# A nanobody against a Bacillales NUDIX protein, one replacement at a time

The starting design is a 123-residue nanobody (VHH) that sits against helices, strands and loops of a NUDIX domain-containing protein from Bacillales.

Target sequence: MREGIIRPLVICVFQQEDTILVAEGYDPLKEDYFYRPIGGGIEFGESSEEALIREMKEELDTSITDLAYLGTLENIFSFNGNIGHEIVRVYDASFTDNSFNKASTFEGIEDNGELFKVMRLPIQTFRSGELRLVPENLLKLFEVNDIARK

Starting design: QVQLQESGGGLVQAGDSLRLSCAASGRDFRAYRIGWFRQAPGKEREFVAASSRIILYADSVKGRFTISRNNAKNTVYLQMNSLKPEDTAVYYCVAVDLVTGSLGDEDDPRTYWGQGTQVTVSS

Computed backbone of the complex, before any changes:
């Protein structure tokens, strides 16, 4: 983490029935895994919807539809001994290419050459505490929006 | 227009491996998401895997099947490990334009389909 900045981010859960789409992360200091919906930074001059659309084209080479704003979270956390501070706009949406809606695993390479892996996991896995979903208050946002519904 | 030719199917025993190939004829191989569907006897077609810059897997095959592509040969491969009798099916190579197509929608008229190759896994 550099210089203690507050980052504006957008993420999207891509709900299918009782599942959501997440990337796996590992915190070497805490020695644990965490799971986070995909998305990215909001650039100067774009709305959070525009940022989400841009990130999906850049990362996944696909378009999205049926965007639904779910809320905004303030996320203050530690990772590998560093403090992060994010303002996170949260959406739901669907992919226009149904192979993305039918797949349980996405694999690719980011612009910086890093491999990423995304997986579709049941929301219950996070509600039970079996796996850790971040941001911390995301599950509460699902309850407020009845996200596990139609 | 693109044409797809599958190869590599056959009869194998449970636990064996098999590699399918899909050769694409035409320009702009990188402009397509190319993947595999399969259809078991008496069942509907089922999405298996797809490849472009992004690789996608259905839940039923994750961890056992690997899709890869060779852009120089305009060919997509499906490496199938730990085969089960349930994997018995005709495997179809499929392609859609990245901008306009939906690979996961087998009724999309913009989808190019290969002829299919039979994979039979005996117990």
């Amino acid at each position: 983490m550099r210089e203690g900045i507050i980052r504006p981010l957008v993420i999207c859960v891509f709900q299918q029935e009782d599942t959501i789409l997440v990337a796996e992360g590992y915190d070497p200091l805490k020695e644990d895994y965490f799971y986070r919906p995909i998305g990215g930074g909001i650039e100067f001059g774009e709305s959070s919807e525009e940022a989400l659309i841009r990130e999906m084209k850049e990362e996944l080479d696909t378009s999205i539809t049926d965007l639904a704003y779910l809320g905004t979270l303030e996320n203050i956390f530690s990772f590998n001994g560093n403090i992060g501070h994010e303002i996170v706009r949260v959406y739901d949406a669907s992919f226009t290419d149904n192979s993305f809606n039918k797949a349980s695993t996405f694999e690719g390479i980011e612009d910086n050459g890093e491999l990423f892996k995304v997986m579709r996991l049941p929301i219950q896995t996070f509600r039970s505490g079996e796996l850790r979903l971040v941001p911390e208050n995301l599950l509460k946002l699902f309850e407020v929006n009845d996200i596990a519904r139609k | 227009q693109v044409q797809l030719q599958e190869s590599g199917g056959g009869l194998v025993q449970a636990g064996d491996s098999l590699r399918l190939s899909c050769a694409a004829s035409g320009r702009d191989f990188r402009a397509y998401r190319i993947g595999w569907f399969r259809q078991a006897p008496g069942k509907e077609r089922e999405f298996v895997a797809a490849s472009s810059r992004i690789i996608l897997y259905a839940d039923s095959v994750k961890g056992r099947f690997t899709i890869s592509r060779n852009n120089a040969k305009n060919t997509v491969y499906l490496q199938m490990n730990s085969l089960k009798p349930e994997d018995t099916a005709v495997y179809y190579c499929v392609a859609v334009d990245l901008v306009t197509g939906s690979l996961g929608d087998e009724d999309d008229p913009r989808t190019y389909w290969g002829q299919g190759t039979q994979v039979t896994v005996s117990s």

Numbering is sequential along each chain and follows no antibody scheme. All structures and binding changes here are computational predictions, not experimental observations.

The binder's CDR2 lies along a target strand, with Ile55 and Tyr57 making backbone hydrogen bonds to it, while Ile54 and Leu56 rest on a hydrophobic patch that includes target Leu60, Phe100, Phe106 and Phe116. Binder Arg33 and Arg53 form salt bridges with target Asp97 and Asp61, respectively. CDR3 and framework Phe47 meet the target between Asp97 and Ala103.

## The CDR3 and CDR2 contact surfaces

The first design, Ser102→Asn in the binder's CDR3, ranks worse than the start. Serine lies against target Asp97 and hydrogen-bonds to the backbone of target Asn98. With asparagine the complex cannot be placed reliably, so a poorer fit of the longer amide is only a possibility.

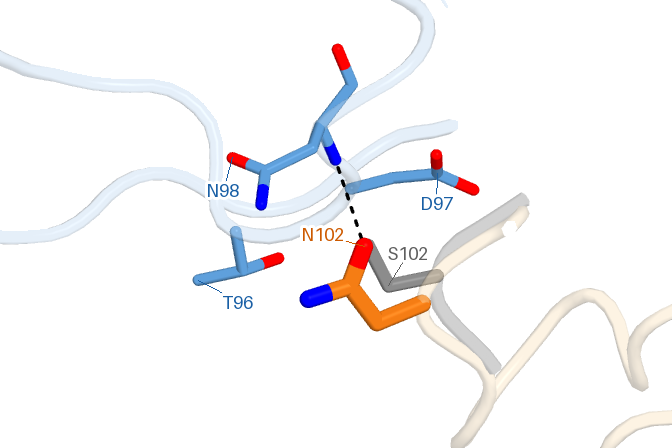
Ser102→Asn beside target Thr96, Asp97 and Asn98, with the old side chain gray, the new one orange and target residues blue. Here and below, any dashes link polar atoms that lie close in one sampled model; the description keeps to bonds found in a majority of the models.

Leu56→Phe, in CDR2, is disfavored by the calculation. Leucine nestles among target Ser99, Phe100, Ala103 and Phe106, whereas the phenylalanine design has no dependable pose. A rigid ring may be too bulky for this space, even though it is hydrophobic too.

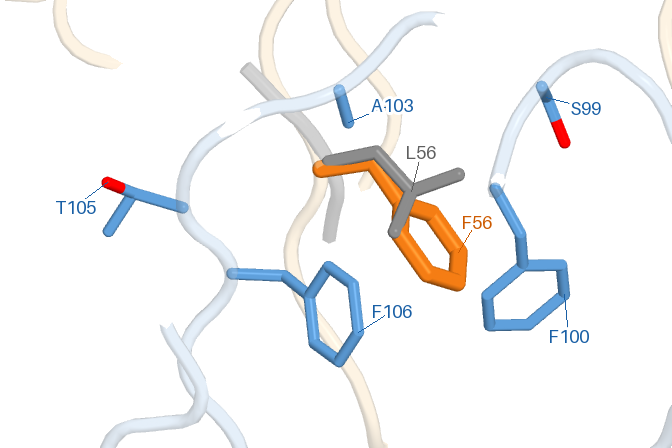
Leu56→Phe among target Ser99, Phe100, Ala103 and Phe106.

Also in CDR2, Arg53→Ile is predicted to weaken binding. Arginine pairs with target Asp61 and hydrogen-bonds to the backbone of target Glu58. The new geometry is uncertain, but an isoleucine side chain can supply neither interaction, a plausible cost on this acidic surface.

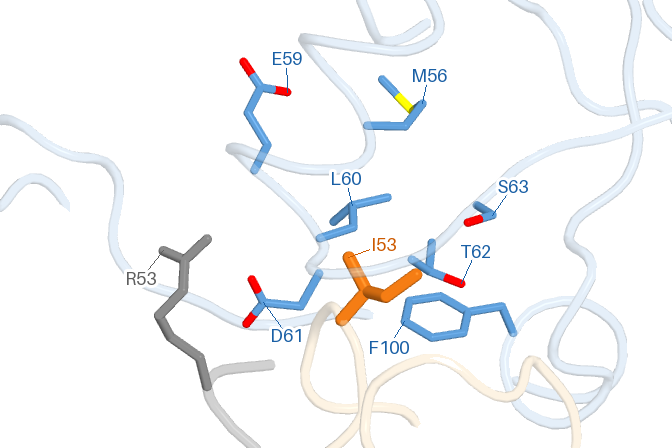
Arg53→Ile laid onto the earlier pose, near target Glu59, Leu60 and Asp61.

## CDR3 beside target Asp61 and Asp97

With Leu98→Ile in the binder's CDR3, computed binding goes up. Leucine has no lasting target contact, and isoleucine only grazes target Asp61. Elsewhere, binder Arg33 gains packing against target Asp97, while binder Leu103 loses its contact with target Ser99 and binder Glu106 its salt bridge with target Lys102. Branching nearer the backbone may adjust the loop, though these mixed changes give no clear explanation. This design becomes the running best.

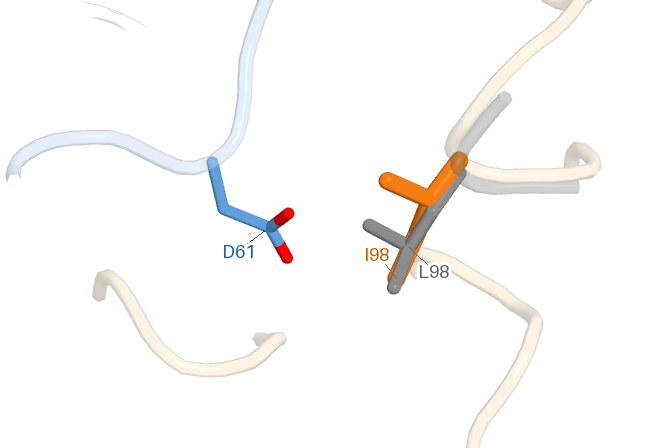
Leu98→Ile next to target Asp61.

Made on that background, Ser102→Asp ranks far worse. Here the binder's serine hydrogen-bonds to the backbones of target Thr96 and Asn98 and touches target Asp97. A second carboxylate beside that aspartate may be a burden in this particular setting, but there is no trustworthy pose to confirm it.

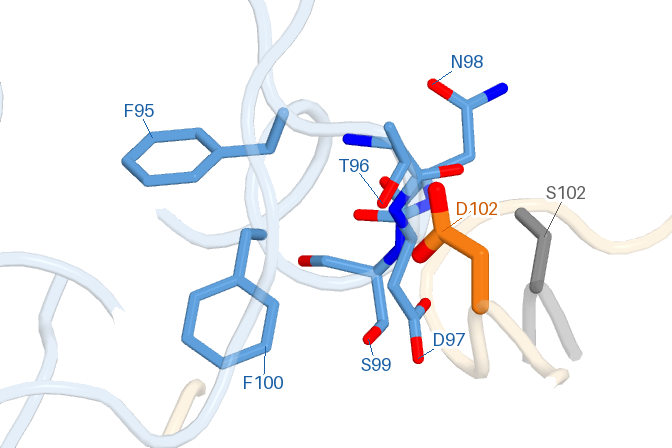
Ser102→Asp overlaid on the earlier pose, with target Thr96, Asp97 and Asn98.

Ser102→His, at the same binder position, is strongly disfavored by the calculation. It puts a ring in place of the small hydroxyl that reaches the target backbone. Crowding is a reasonable guess, although the new contacts are unresolved, and the running best keeps serine.

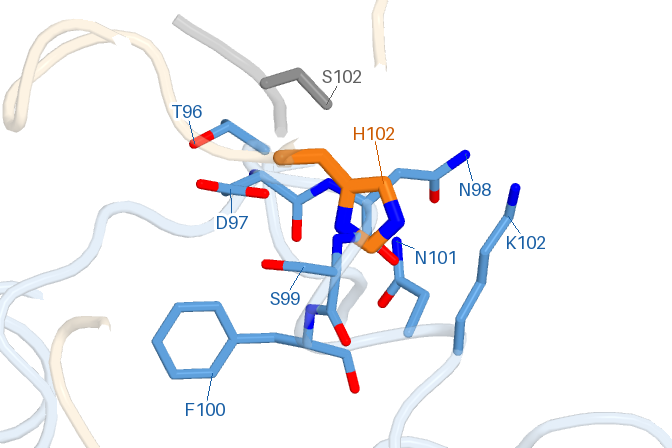
Ser102→His superimposed on the earlier pose, along target Thr96 through Lys102.

The next CDR3 replacement, Val96→Thr, is predicted to strengthen binding. Both residues only brush target Asp97. Binder Leu103 regains its contact with target Ser99, while binder Gly104 loses a backbone hydrogen bond to target Asp97. Threonine keeps valine's branched shape but trades a methyl for a hydroxyl, which may suit the polar surroundings even without a new hydrogen bond to the target. Thr96 joins Ile98 in the running best.

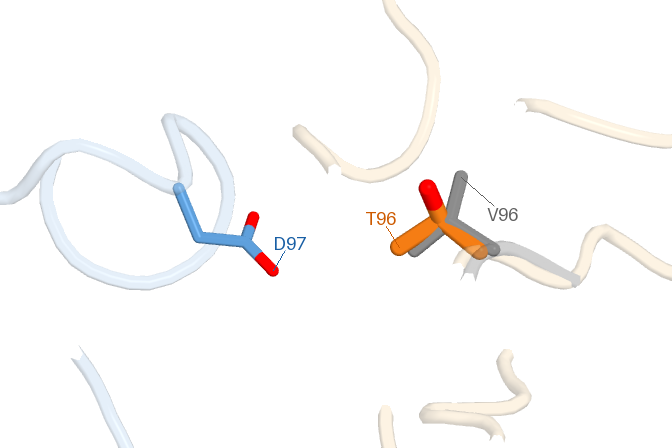
Val96→Thr near target Asp97.

## CDR2 along the target strand

Computed binding goes down with Ile54→Val in CDR2. Isoleucine reaches both target Leu60 and Phe116, while valine, one carbon shorter, keeps only Leu60. The shorter reach may account for the result on this background.

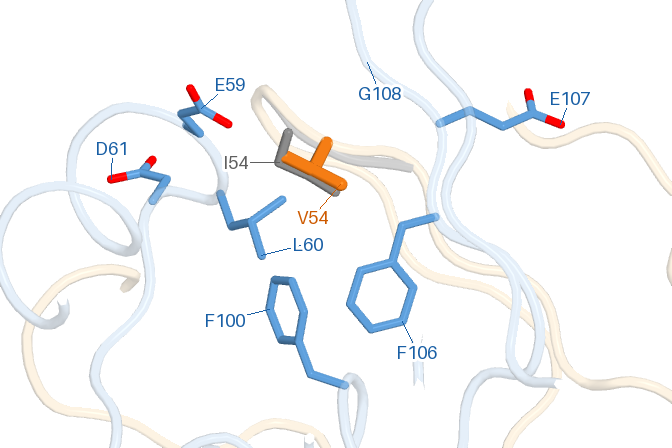
Ile54→Val with target Leu60, Phe100 and Phe106.

One position along, Ile55→Met ranks far better than the running best. Either residue makes the same backbone-to-backbone hydrogen bond with target Glu107, so the visible differences lie elsewhere. Binder Ile54 now also presses against target Phe106 and Glu107, and binder Arg53 against target Asp61. Binder Leu56 and Leu103 lose contact with target Ala103 and Ser99, respectively. Flexible, unbranched methionine may let its neighbors settle more closely onto the target. The running best now carries Met55, Thr96 and Ile98.

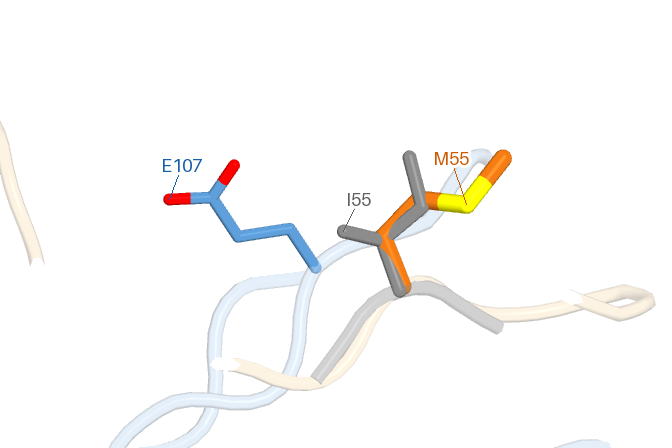
Ile55→Met alongside target Glu107.

## Polar positions in CDR3 and CDR1

Ser102→Asp, now made with Met55 and Thr96 present, leaves computed binding about unchanged. The binder's aspartate retains serine's contact with target Asp97 and its hydrogen bond to the backbone of target Asn98, and it adds packing and further hydrogen bonding with that asparagine. These gains may offset the like charge of target Asp97 nearby. The same replacement can therefore fare very differently on closely related backgrounds. Serine stays in the running best.

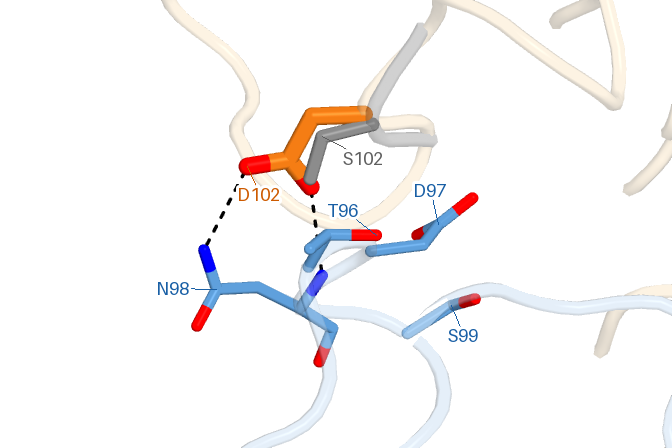
Ser102→Asp among target Thr96, Asp97, Asn98 and Ser99.

The calculation disfavors Asp97→Leu, a replacement of the binder's own Asp97 in CDR3. Neither side chain keeps a steady hold on the target. Binder Leu56 regains target Ala103 and binder Asp105 gains a hydrogen bond to target Asn98, but binder Ile54 loses its packing with target Phe100. The aspartate may help shape the loop, which would make the effect indirect.

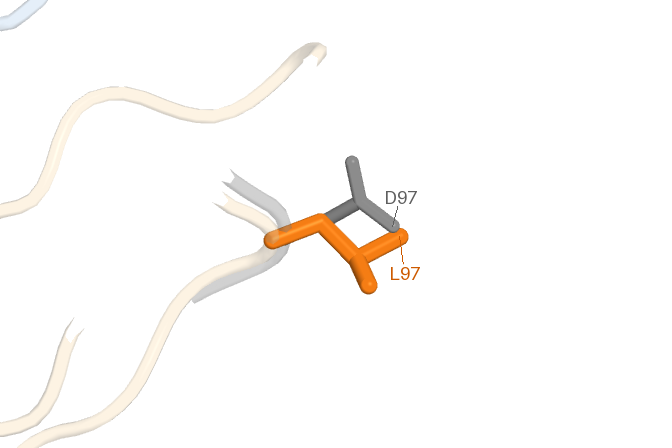
Binder Asp97→Leu, with no target residue close enough to draw.

In CDR1, Asp28→Gly ranks worse. Neither residue makes a persistent target contact, so the interface does not explain the result. Glycine generally makes a loop more flexible, which is one possible cost.

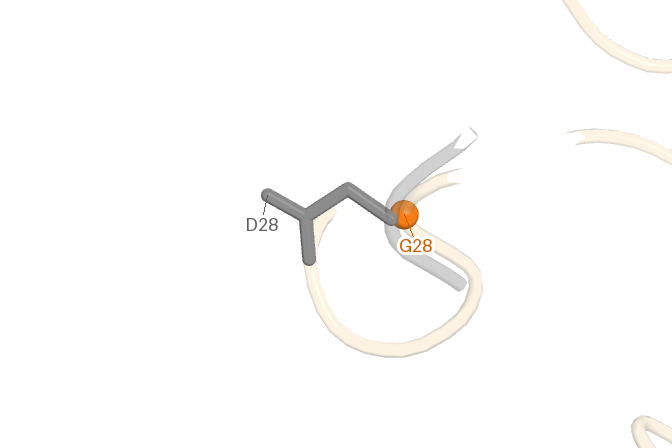
Binder Asp28→Gly, with no target residue within drawing range.

## The hydrophobic patch and its acidic rim

Back in CDR2, Ile54→Ser is predicted to weaken binding greatly. In the running best, isoleucine lies against target Leu60, Phe100, Phe106, Glu107 and Phe116. Serine loses Phe106 and only skims the others. A small polar side chain probably leaves this largely nonpolar surface poorly covered.

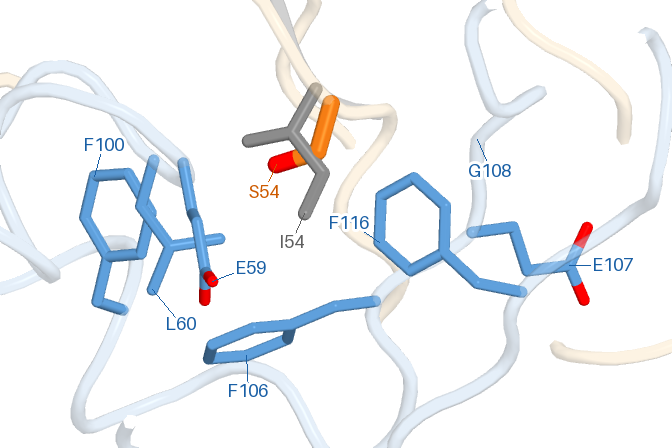
Ile54→Ser facing target Leu60, Phe100, Phe106, Glu107 and Phe116.

Ile54→Val, repeated with Met55 in place, ranks about the same as the running best. Valine contacts less of the patch than isoleucine, but this time it holds target Phe116 as well as Leu60. Binder Arg53 also gains packing with target Leu60, while binder Ile98 loses it with target Asp61. Keeping the Phe116 contact may be why valine is tolerated here and not earlier. Isoleucine is retained.

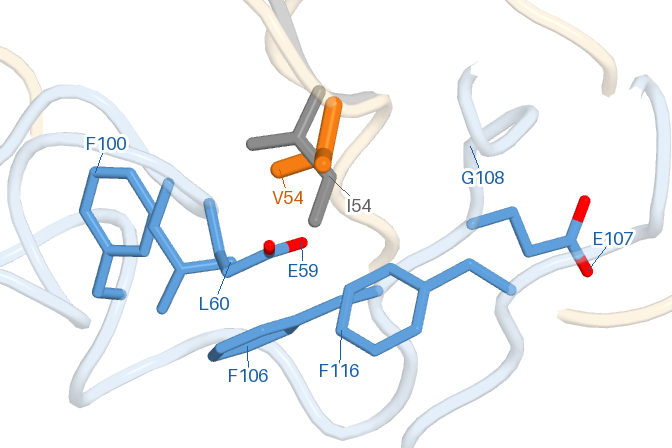
Ile54→Val facing target Leu60, Phe100, Phe106 and Phe116.

With Arg33→Asn in CDR1, computed binding goes down sharply. Arginine forms a salt bridge with target Asp97, hydrogen-bonds to the backbone of target Asp61 and rests against target Asp97 and Phe100. No reliable arrangement emerges for the asparagine design. Its short, neutral side chain probably cannot span these partners or replace the charge pairing.

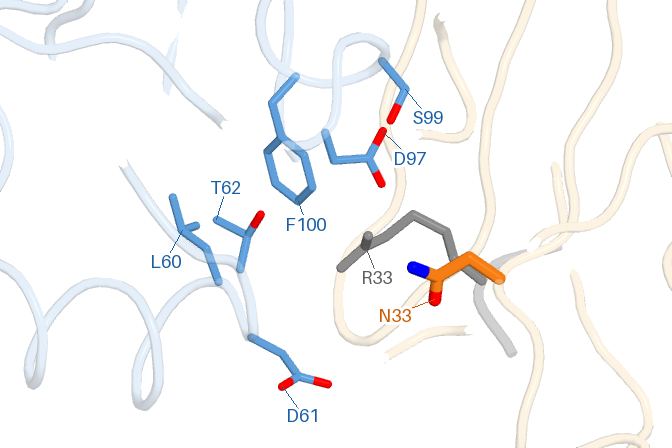
Arg33→Asn near target Asp61, Asp97 and Phe100.

## The whole interface

The best design overall combines Ile55→Met, Val96→Thr and Leu98→Ile. It ranks far better than the start, and its interface is predicted with confidence.

Final design: QVQLQESGGGLVQAGDSLRLSCAASGRDFRAYRIGWFRQAPGKEREFVAASSRIMLYADSVKGRFTISRNNAKNTVYLQMNSLKPEDTAVYYCVATDIVTGSLGDEDDPRTYWGQGTQVTVSS

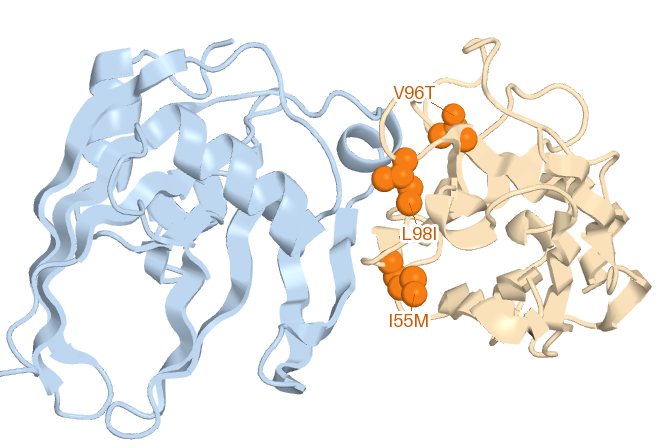
The final complex, with the target pale blue, the binder pale orange and side chains that differ from the start as orange spheres.

The predictions favor a binder whose CDR2 backbone pairs with target Ser104, Thr105 and Glu107 while aliphatic side chains cover the adjacent hydrophobic patch. That means leucine at binder position 56 and isoleucine at 54, where valine is tolerated only in the design with Met55. Methionine at 55 brings the largest predicted gain, apparently through its neighbors.

Around the patch, the predictions favor long, positive side chains: binder Arg33 for target Asp97, and binder Arg53, which in the final model rests against target Asp61 and forms its salt bridge with target Asp111. In CDR3 they favor branched Thr96 and Ile98 at the edge of the contact surface, and no tested replacement improves on the small hydroxyl of Ser102.

The changes to avoid in the binder, on these calculations, are removing either arginine, enlarging Leu56 to phenylalanine and making position 54 small and polar. Asparagine and histidine at 102 are disfavored where tested, and aspartate there is at best neutral. Binder Asp28 and Asp97 are also worth keeping, even though neither steadily touches the target.